Target, a phage tail fiber protein from Bosea sp. Root670 (possibly a single domain): MANLTSYARKKLGDHLVGHAAWTMPSPVYLALFTADPGLSGSFAAEVAGGDYARVNISAALSDADPTSGLIVNSTIITFPTPSASWGVVSHVGLCDAAAAGNLLTRQPLSVARLISSGDPFMLLEGQIQFSFA

Starting antibody Fv: VH: DVQLQESGPSLVKPSQTLSLTCSVTGDVSSIKIWSWIRKFPGNRLEYMGYVADDGITKYNPSLKSRISITRDTSKNQYYLDLNSVTTEDTATYYCANYPFDYWGQGTLVTVSA VL: DIVLTQSPATLSVTPGNSVSLSCRASQSVRINLHWYQQKSHESPRLLIKAASTRLSGIPSRFSGSGSGTDFTLSINSVETEDFGMYFCQQDRGFPYTFGGGTKLEIK

Structure prediction before any mutation:
């Protein structure tokens, strides 16, 4: 299920009805959160420190299915190896920049995960999905 | 650093099961996905499949019912079982992590009567 | 399966000269294309990931380019240690696949 933020809802909506153009986000990044960033797309709970960085996932995503609108990660997504604990990651979100920027979507992980120092975080093929139906 | 080493028989008879072990030493906690890859005579490489740290497996459809990749985390060992082999399974077998920046040295397995 | 076609199959070069190796995919792999070197009696060695990102410790004379279906590995001023097999590999779609290889040999 796609959980669009207020920013993304407004940009997409205005674009679709021909009121304001929206340039496609490129590249897009996956960010990790220790709590739900919410409709407002807050970065307050984004992981920080420990060599954490968002990952450019533009190449990892499928095209949207023309019937269902489903987008999945078609390749494995690998985050940098933590140099310190990243805490318990419960949510992921799609961003339009490597730092700062806007959160476009957010969704819970199926199981929250403690990410310890030296413990790479990976998402296997199909483990994140976006739907715009 | 991480080191991988394949071990197992160098000769297997047709219709038997090929069983190989990958032993891993060094900083093993940094590796979450363990792969088997084989190189046929003539330099053709084939990705066989993987097992992830959480036990999820994914296998090349060309091998589907014949292949099993398993792990024993207490021994830092990963295993390949390939059932019902034929002479076409003669190859050098490698274990590797994903994204393939660490490889074992490879072990040649010949399938011959 | 996504087929990767490498050309030429063999490339003869005098040390000091530059070469380009080609890899073409049967469908777009975007930038999910990686290059490996394998010398005689050795394991493959990852050189370039994601079409153009050189791994730490790989000499700067190696560079990769391309996206979609057409990819190139360039070696500027080939050295004697560079001779061997070169493979491209994609992980855009499962099963991951390798090209047939290009043998780089001394002229």
């Amino acid at each position: 299920m796609a959980n669009l933020t207020s920013y993304a809802r407004k940009k997409l909506g205005d674009h679709l009805v021909g009121h304001a153009a929206w340039t496609m986000p490129s590249p897009v990044y996956l960010a990790l959160f220790t709590a739900d960033p919410g409709l407002s797309g807050s970065f307050a709970a984004e992981v920080a420190g420990g060599d954490y960085a968002r990952v450019n996932i533009s190449a990892a995503l499928s095209d949207a299915d023309p019937t269902s609108g489903l987008i999945v990660n078609s390749t494995i997504i690998t985050f940098p190896t933590p140099s310190a604990s990243w805490g318990v990651v419960s949510h992921v979100g799609l961003c339009d920049a490597a730092a700062a920027g806007n959160l476009l979507t957010r969704q819970p992980l199926s199981v929250a995960r403690l990410i310890s120092s030296g413990d790479p975080f990976m998402l296997l093929e199909g483990q994140i999905q976006f739907s715009f139906a | 650093d991480v080191q991988l080493q394949e071990s197992g028989p160098s000769l297997v008879k047709p219709s038997q099961t090929l069983s190989l072990t990958c032993s891993v030493t060094g900083d093993v906690s940094s590796i979450k996905i363990w792969s088997w890859i084989r190189k046929f005579p003539g330099n053709r490489l084939e990705y066989m499949g993987y097992v992830a740290d959480d036990g999820i497996t994914k296998y090349n459809p060309s091998l589907k019912s014949r292949i099993s990749i398993t792990r024993d985390t207490s021994k830092n060992q990963y295993y390949l079982d390939l059932n019902s082999v034929t002479t076409e399974d003669t190859a050098t077998y490698y274990c590797a992590n994903y994204p393939f920046d660490y490889w074992g040295q490879g072990t040649l397995v010949t399938v011959s009567a | 399966d996504i087929v990767l076609t490498q050309s030429p199959a063999t490339l003869s070069v005098t040390p000091g000269n530059s070469v380009s190796l080609s890899c073409r995919a049967s469908q777009s792999v975007r930038i999910n294309l990686h290059w490996y070197q394998q010398k005689s009696h050795e394991s493959p060695r990852l050189l370039i990931k994601a079409a153009s990102t050189r791994l730490s410790g790989i000499p700067s004379r190696f560079s990769g380019s391309g996206s979609g279906t057409d990819f190139t590995l360039s070696i500027n001023s080939v050295e004697t240690e560079d001779f061997g097999m070169y493979f491209c590999q994609q992980d855009r779609g499962f099963p991951y696949t390798f090209g047939g290889g290009t043998k780089l040999e001394i002229k």

The site consisted mostly of target loops, along with helical Ser58 and Ala59. It included a hydrophobic patch (Ile76, Pro120, Met122 and Leu124) and three acidic residues (Asp63, Asp119 and Glu125). Antibody residues carry H: or L: for the heavy or light chain and are numbered sequentially along each; unprefixed residues are the target's.

All structures and changes in binding were computed, and none was checked by experiment. Each trial was compared with the baseline, the best design up to that point.

## Trial 1

L:Asp91 to Ile was paired with L:Tyr96 to Phe, both in CDR-L3. The aspartate grazed Thr75, and the tyrosine hydrogen-bonded to Glu125. Predicted affinity fell sharply, and no reliable pose emerged. Phenylalanine lacks the hydroxyl for that bond, a plausible cost, though either mutation could have been responsible.

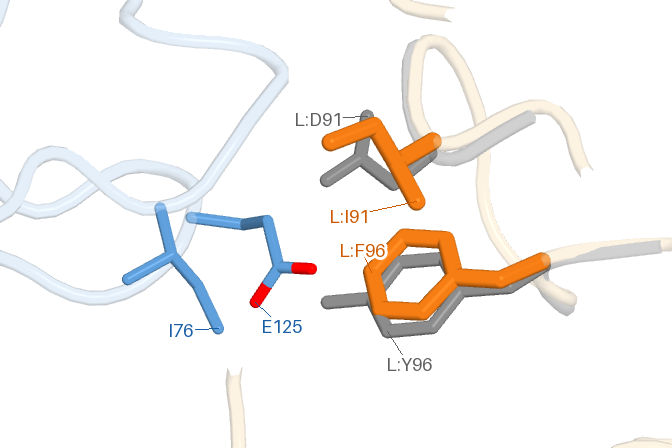
L:Asp91 to Ile and L:Tyr96 to Phe, overlaid on the baseline pose, with old side chains gray, new ones orange, and target Ile76 and Glu125 blue. Here and below, any dashes link polar atoms that lie close in one sampled model; the text counts only contacts that most of the models share.

## Trial 2

H:Lys58 to Arg altered a CDR-H2 residue that formed a salt bridge with Glu125. The variant came out behind in the prediction. Its placement was uncertain, and since arginine keeps the positive charge, the cause was unclear.

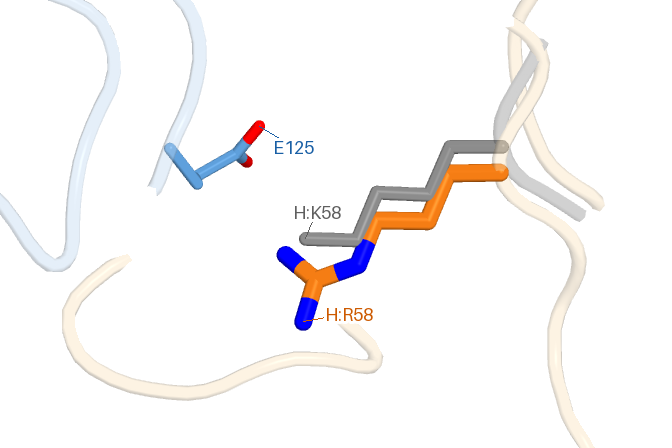
H:Lys58 to Arg beside Glu125.

## Trial 3

H:Lys32 to Glu came with H:Tyr50 to Lys. In CDR-H1, the lysine bridged to Asp119 and lay against Pro120 and Met122; in CDR-H2, the tyrosine covered Ile76 and Leu124 and hydrogen-bonded to Glu125. The predicted loss was large, with no dependable pose. Glutamate may have repelled Asp119, and lysine probably made a poor substitute for a ring on hydrophobic surface.

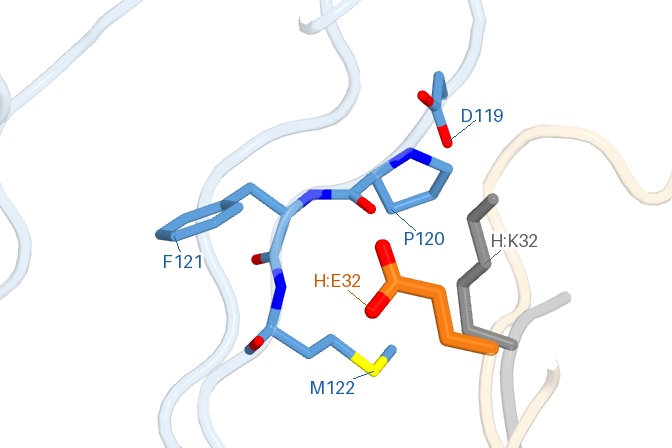
H:Lys32 to Glu, overlaid on the baseline pose near Asp119, Pro120 and Met122.

## Trial 4

L:Arg92 to Lys changed a CDR-L3 residue that hydrogen-bonded to the backbone of Ala59 and Leu61. This was expected to hurt binding. The complex could not be modelled with confidence, but arginine's broad guanidinium group may span two backbone carbonyls better than lysine's single amine.

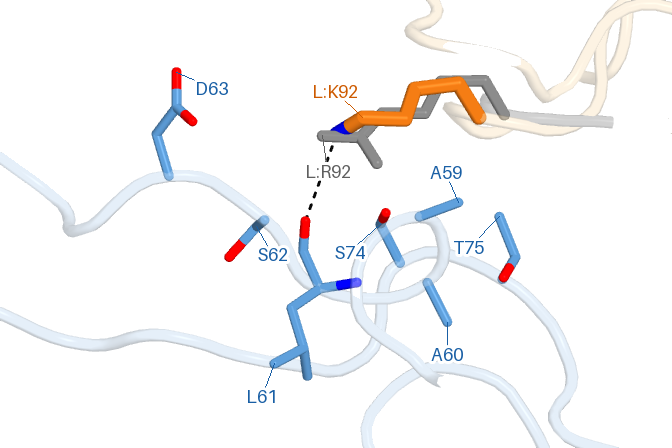
L:Arg92 to Lys near Ala59 and Leu61.

## Trial 5

H:Tyr50 to Met, made alone, replaced the ring touching Ile76 and Leu124 and its bond to Glu125. The variant was predicted to bind far more weakly and had no settled pose. Methionine is hydrophobic but offers neither a flat face nor a hydroxyl, suggesting that hydrophobicity alone was insufficient.

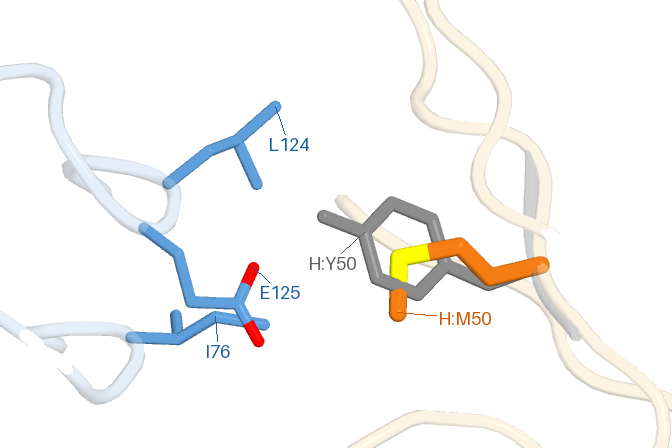
H:Tyr50 to Met, overlaid on the baseline pose with Ile76, Leu124 and Glu125.

## Trial 6

H:Tyr98 to Asn, in CDR-H3, accompanied L:Arg92 to Pro. The tyrosine rested on Ile76, while the arginine held the backbone of Ala59 and Leu61. Predicted affinity dropped steeply, leaving no trustworthy pose. Asparagine offers little hydrophobic surface, and proline cannot donate hydrogen bonds, so both may have contributed.

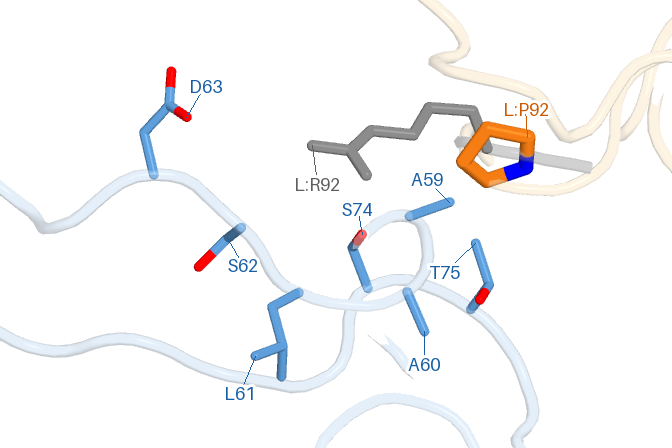
L:Arg92 to Pro, overlaid on the baseline pose near Ala59 and Leu61.

## Trial 7

L:Asp91 to Tyr replaced a side chain that only brushed Thr75. Predicted affinity rose, and this variant became the baseline. The tyrosine packed against Thr75, probably covering surface that the short, charged aspartate could not.

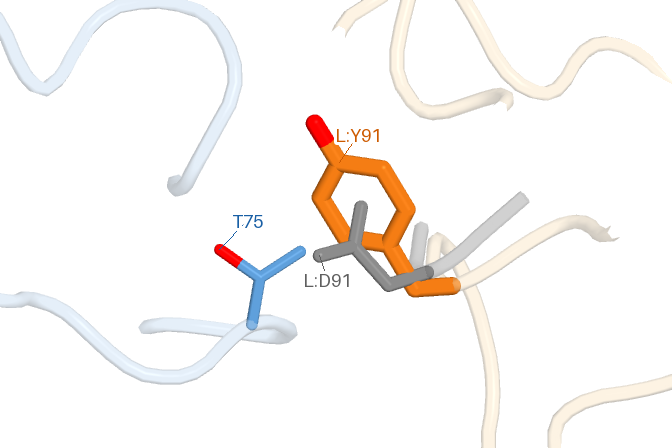
L:Asp91 to Tyr next to Thr75.

## Trial 8

L:Asn32 to Leu changed a CDR-L1 residue that, in this baseline, hydrogen-bonded to the backbone of Ala59. The variant came out far behind in the prediction, with its position unresolved. Leucine is similar in size but has no amide, so it may have left a backbone group without a partner.

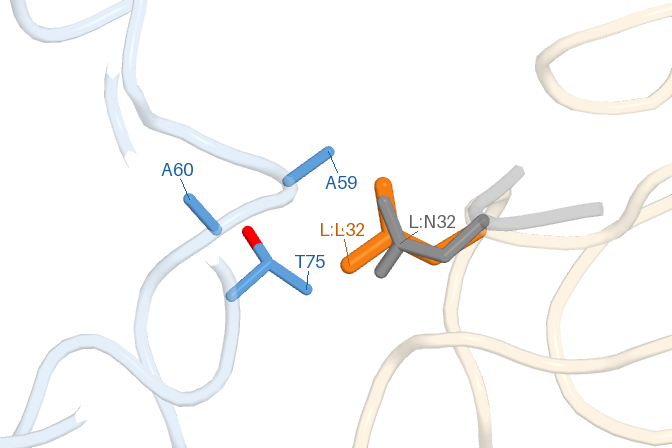
L:Asn32 to Leu near Ala59 and Thr75.

## Trial 9

L:Tyr91 to Val exchanged the ring lying on Thr75 for a small branched side chain. A large predicted loss followed. Position 91 now made a backbone hydrogen bond to Thr75 instead of packing on it, and H:Lys58 lost its salt bridge with Glu125. Valine was probably too short to replace the ring, and the distant loss hinted at a wider shift.

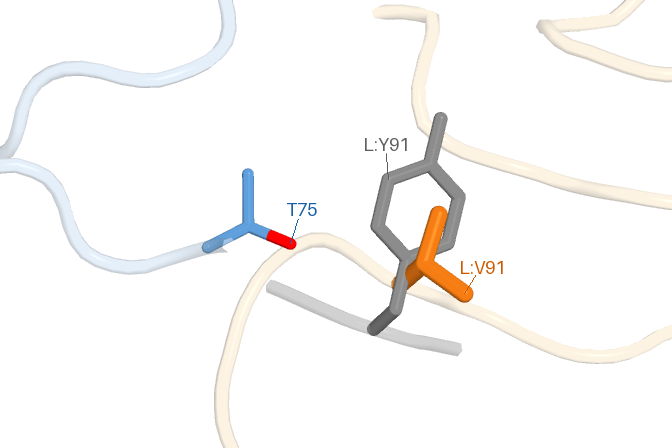
L:Tyr91 to Val next to Thr75.

## Trial 10

L:Arg92 to Val revisited the residue bonded to the Ala59 and Leu61 backbone. It was expected to hurt badly, and no convincing pose was found. Valine has neither charge nor side-chain donors, which may explain a larger predicted penalty than lysine's.

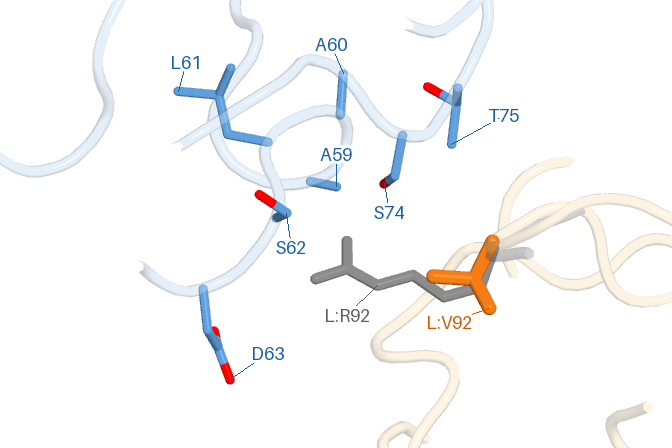
L:Arg92 to Val, overlaid on the baseline pose near Ala59 and Leu61.

## Trial 11

L:Arg30 to Lys altered the CDR-L1 salt-bridge partner of Asp63. The variant was predicted to bind more tightly and became the baseline, retaining L:Tyr91. Lysine kept the salt bridge, so the contacts did not explain the gain.

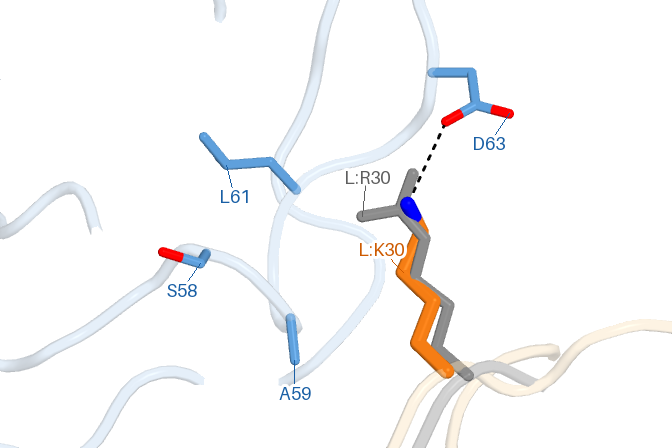
L:Arg30 to Lys near Ala59 and Asp63.

## Trial 12

H:Tyr98 to Phe was combined with L:Phe94 to Leu, in CDR-L3. The tyrosine packed on Ile76, and the phenylalanine scarcely reached Glu125. Predicted affinity held about level, so the baseline stayed. H:Phe98 still met Ile76, L:Leu94 leaned on Glu125, and H:Lys58 gained a hydrogen bond to that residue's backbone. The hydroxyl of H:Tyr98 seemed dispensable, unless the two mutations offset each other.

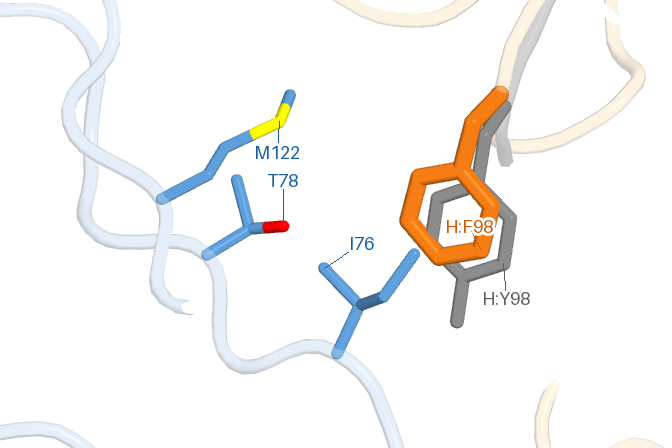
H:Tyr98 to Phe with Ile76, Thr78 and Met122.

## Trial 13

H:Tyr50 to Val replaced a ring that now touched Ile76, Leu124 and Glu125, still hydrogen-bonding to the last. Predicted binding weakened greatly, and the pose was unreliable. Like methionine, valine presumably could not supply both broad packing and a polar tip.

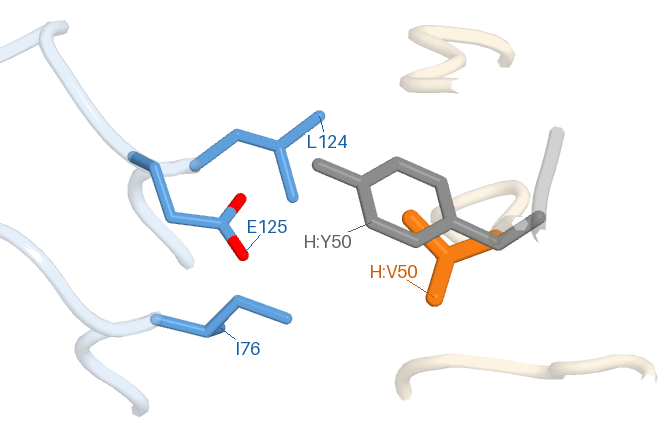
H:Tyr50 to Val among Ile76, Leu124 and Glu125.

## Trial 14

H:Ser30 to Thr, in CDR-H1, came with L:Tyr96 to Lys. The serine skimmed Gly118 and Pro120; the tyrosine hydrogen-bonded to Glu125. The pair fell well behind in the prediction, without a credible pose. Despite its complementary charge, lysine may not have reproduced the ring's precise placement of a donor, although the threonine's effect was not separated.

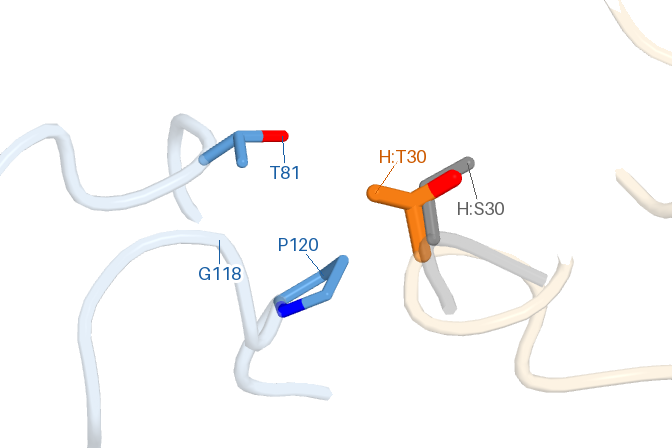
H:Ser30 to Thr, overlaid on the baseline pose near Gly118 and Pro120.

## Trial 15

H:Lys32 to Met was paired with H:Asp54 to His, in CDR-H2. The lysine engaged Asp119, Pro120 and Met122, whereas the aspartate had no lasting target contact. The result was a large predicted loss. Methionine kept the packing on Pro120 and Met122 but lost the Asp119 salt bridge. H:His54 hydrogen-bonded to Arg113, and L:Arg92 gained a backbone hydrogen bond with Ser74. The missing bridge may have outweighed these additions, though the histidine could also have been costly.

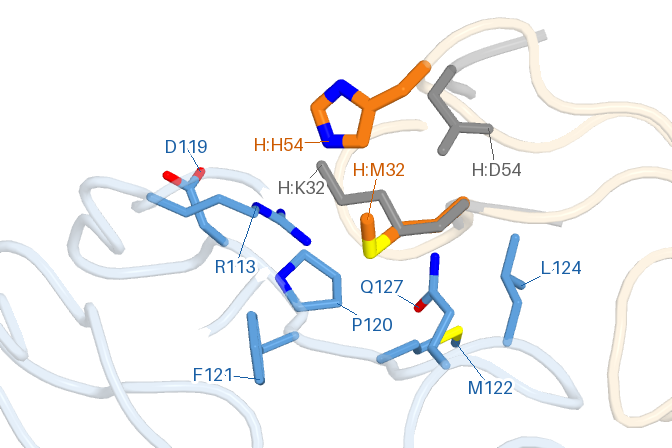
H:Lys32 to Met and H:Asp54 to His, with Arg113, Asp119, Pro120 and Met122.

## Trial 16

H:Lys58 to Arg returned, this time with L:Phe94 to Asn. Both old residues made only glancing contact with Glu125 in this baseline. The pair came out ahead in the prediction and was carried forward. H:Arg58 packed against Glu125 and formed a salt bridge, L:Asn94 had no steady contact, and L:Asn32 lost its packing on Ala59. The smaller residue at L:94 may have made room for arginine. Because the arginine mutation alone had been predicted to hurt on an earlier baseline, neither mutation could take sole credit.

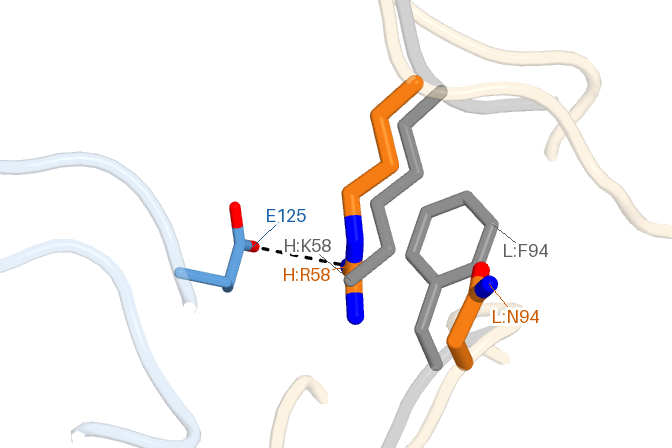
H:Lys58 to Arg and L:Phe94 to Asn around Glu125.

## The final design

The best design carried L:Asp91 to Tyr, L:Arg30 to Lys, H:Lys58 to Arg and L:Phe94 to Asn. It was predicted to bind far more tightly than the start, with moderate confidence in the modelled interface.

Final sequences: VH: DVQLQESGPSLVKPSQTLSLTCSVTGDVSSIKIWSWIRKFPGNRLEYMGYVADDGITRYNPSLKSRISITRDTSKNQYYLDLNSVTTEDTATYYCANYPFDYWGQGTLVTVSA VL: DIVLTQSPATLSVTPGNSVSLSCRASQSVKINLHWYQQKSHESPRLLIKAASTRLSGIPSRFSGSGSGTDFTLSINSVETEDFGMYFCQQYRGNPYTFGGGTKLEIK

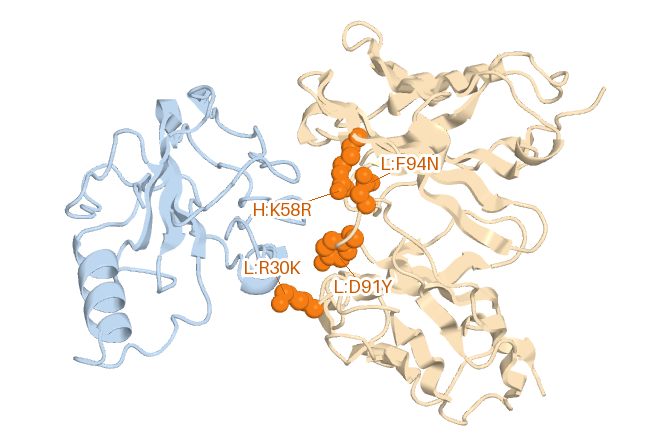
The whole final complex, with the target pale blue, the antibody pale orange and mutated side chains as orange spheres.

Against this target, the predictions favored covering the hydrophobic patch while pairing the acids around it. H:Tyr50 did both, packing on Ile76 and Leu124 and bonding to Glu125. An aromatic ring at H:98 also covered Ile76, and H:Ile33, H:Ala52 and H:Ile56, never varied, supplied further nonpolar contact. Thr75 was best met by a large ring at L:91.

The favored polar partners were H:Lys32 for Asp119, L:Lys30 for Asp63, and L:Tyr96 and H:Arg58 for Glu125, the arginine in company with L:Asn94. The backbone at Ala59 and Leu61 called for the donors of L:Asn32 and L:Arg92.

The predictions argued against replacing those donors with nonpolar side chains, shrinking H:Tyr50 or L:Tyr91 and, less certainly, giving up H:Lys32 or L:Tyr96. They also cautioned against treating lysine and arginine as interchangeable, since the preference depended on position and context.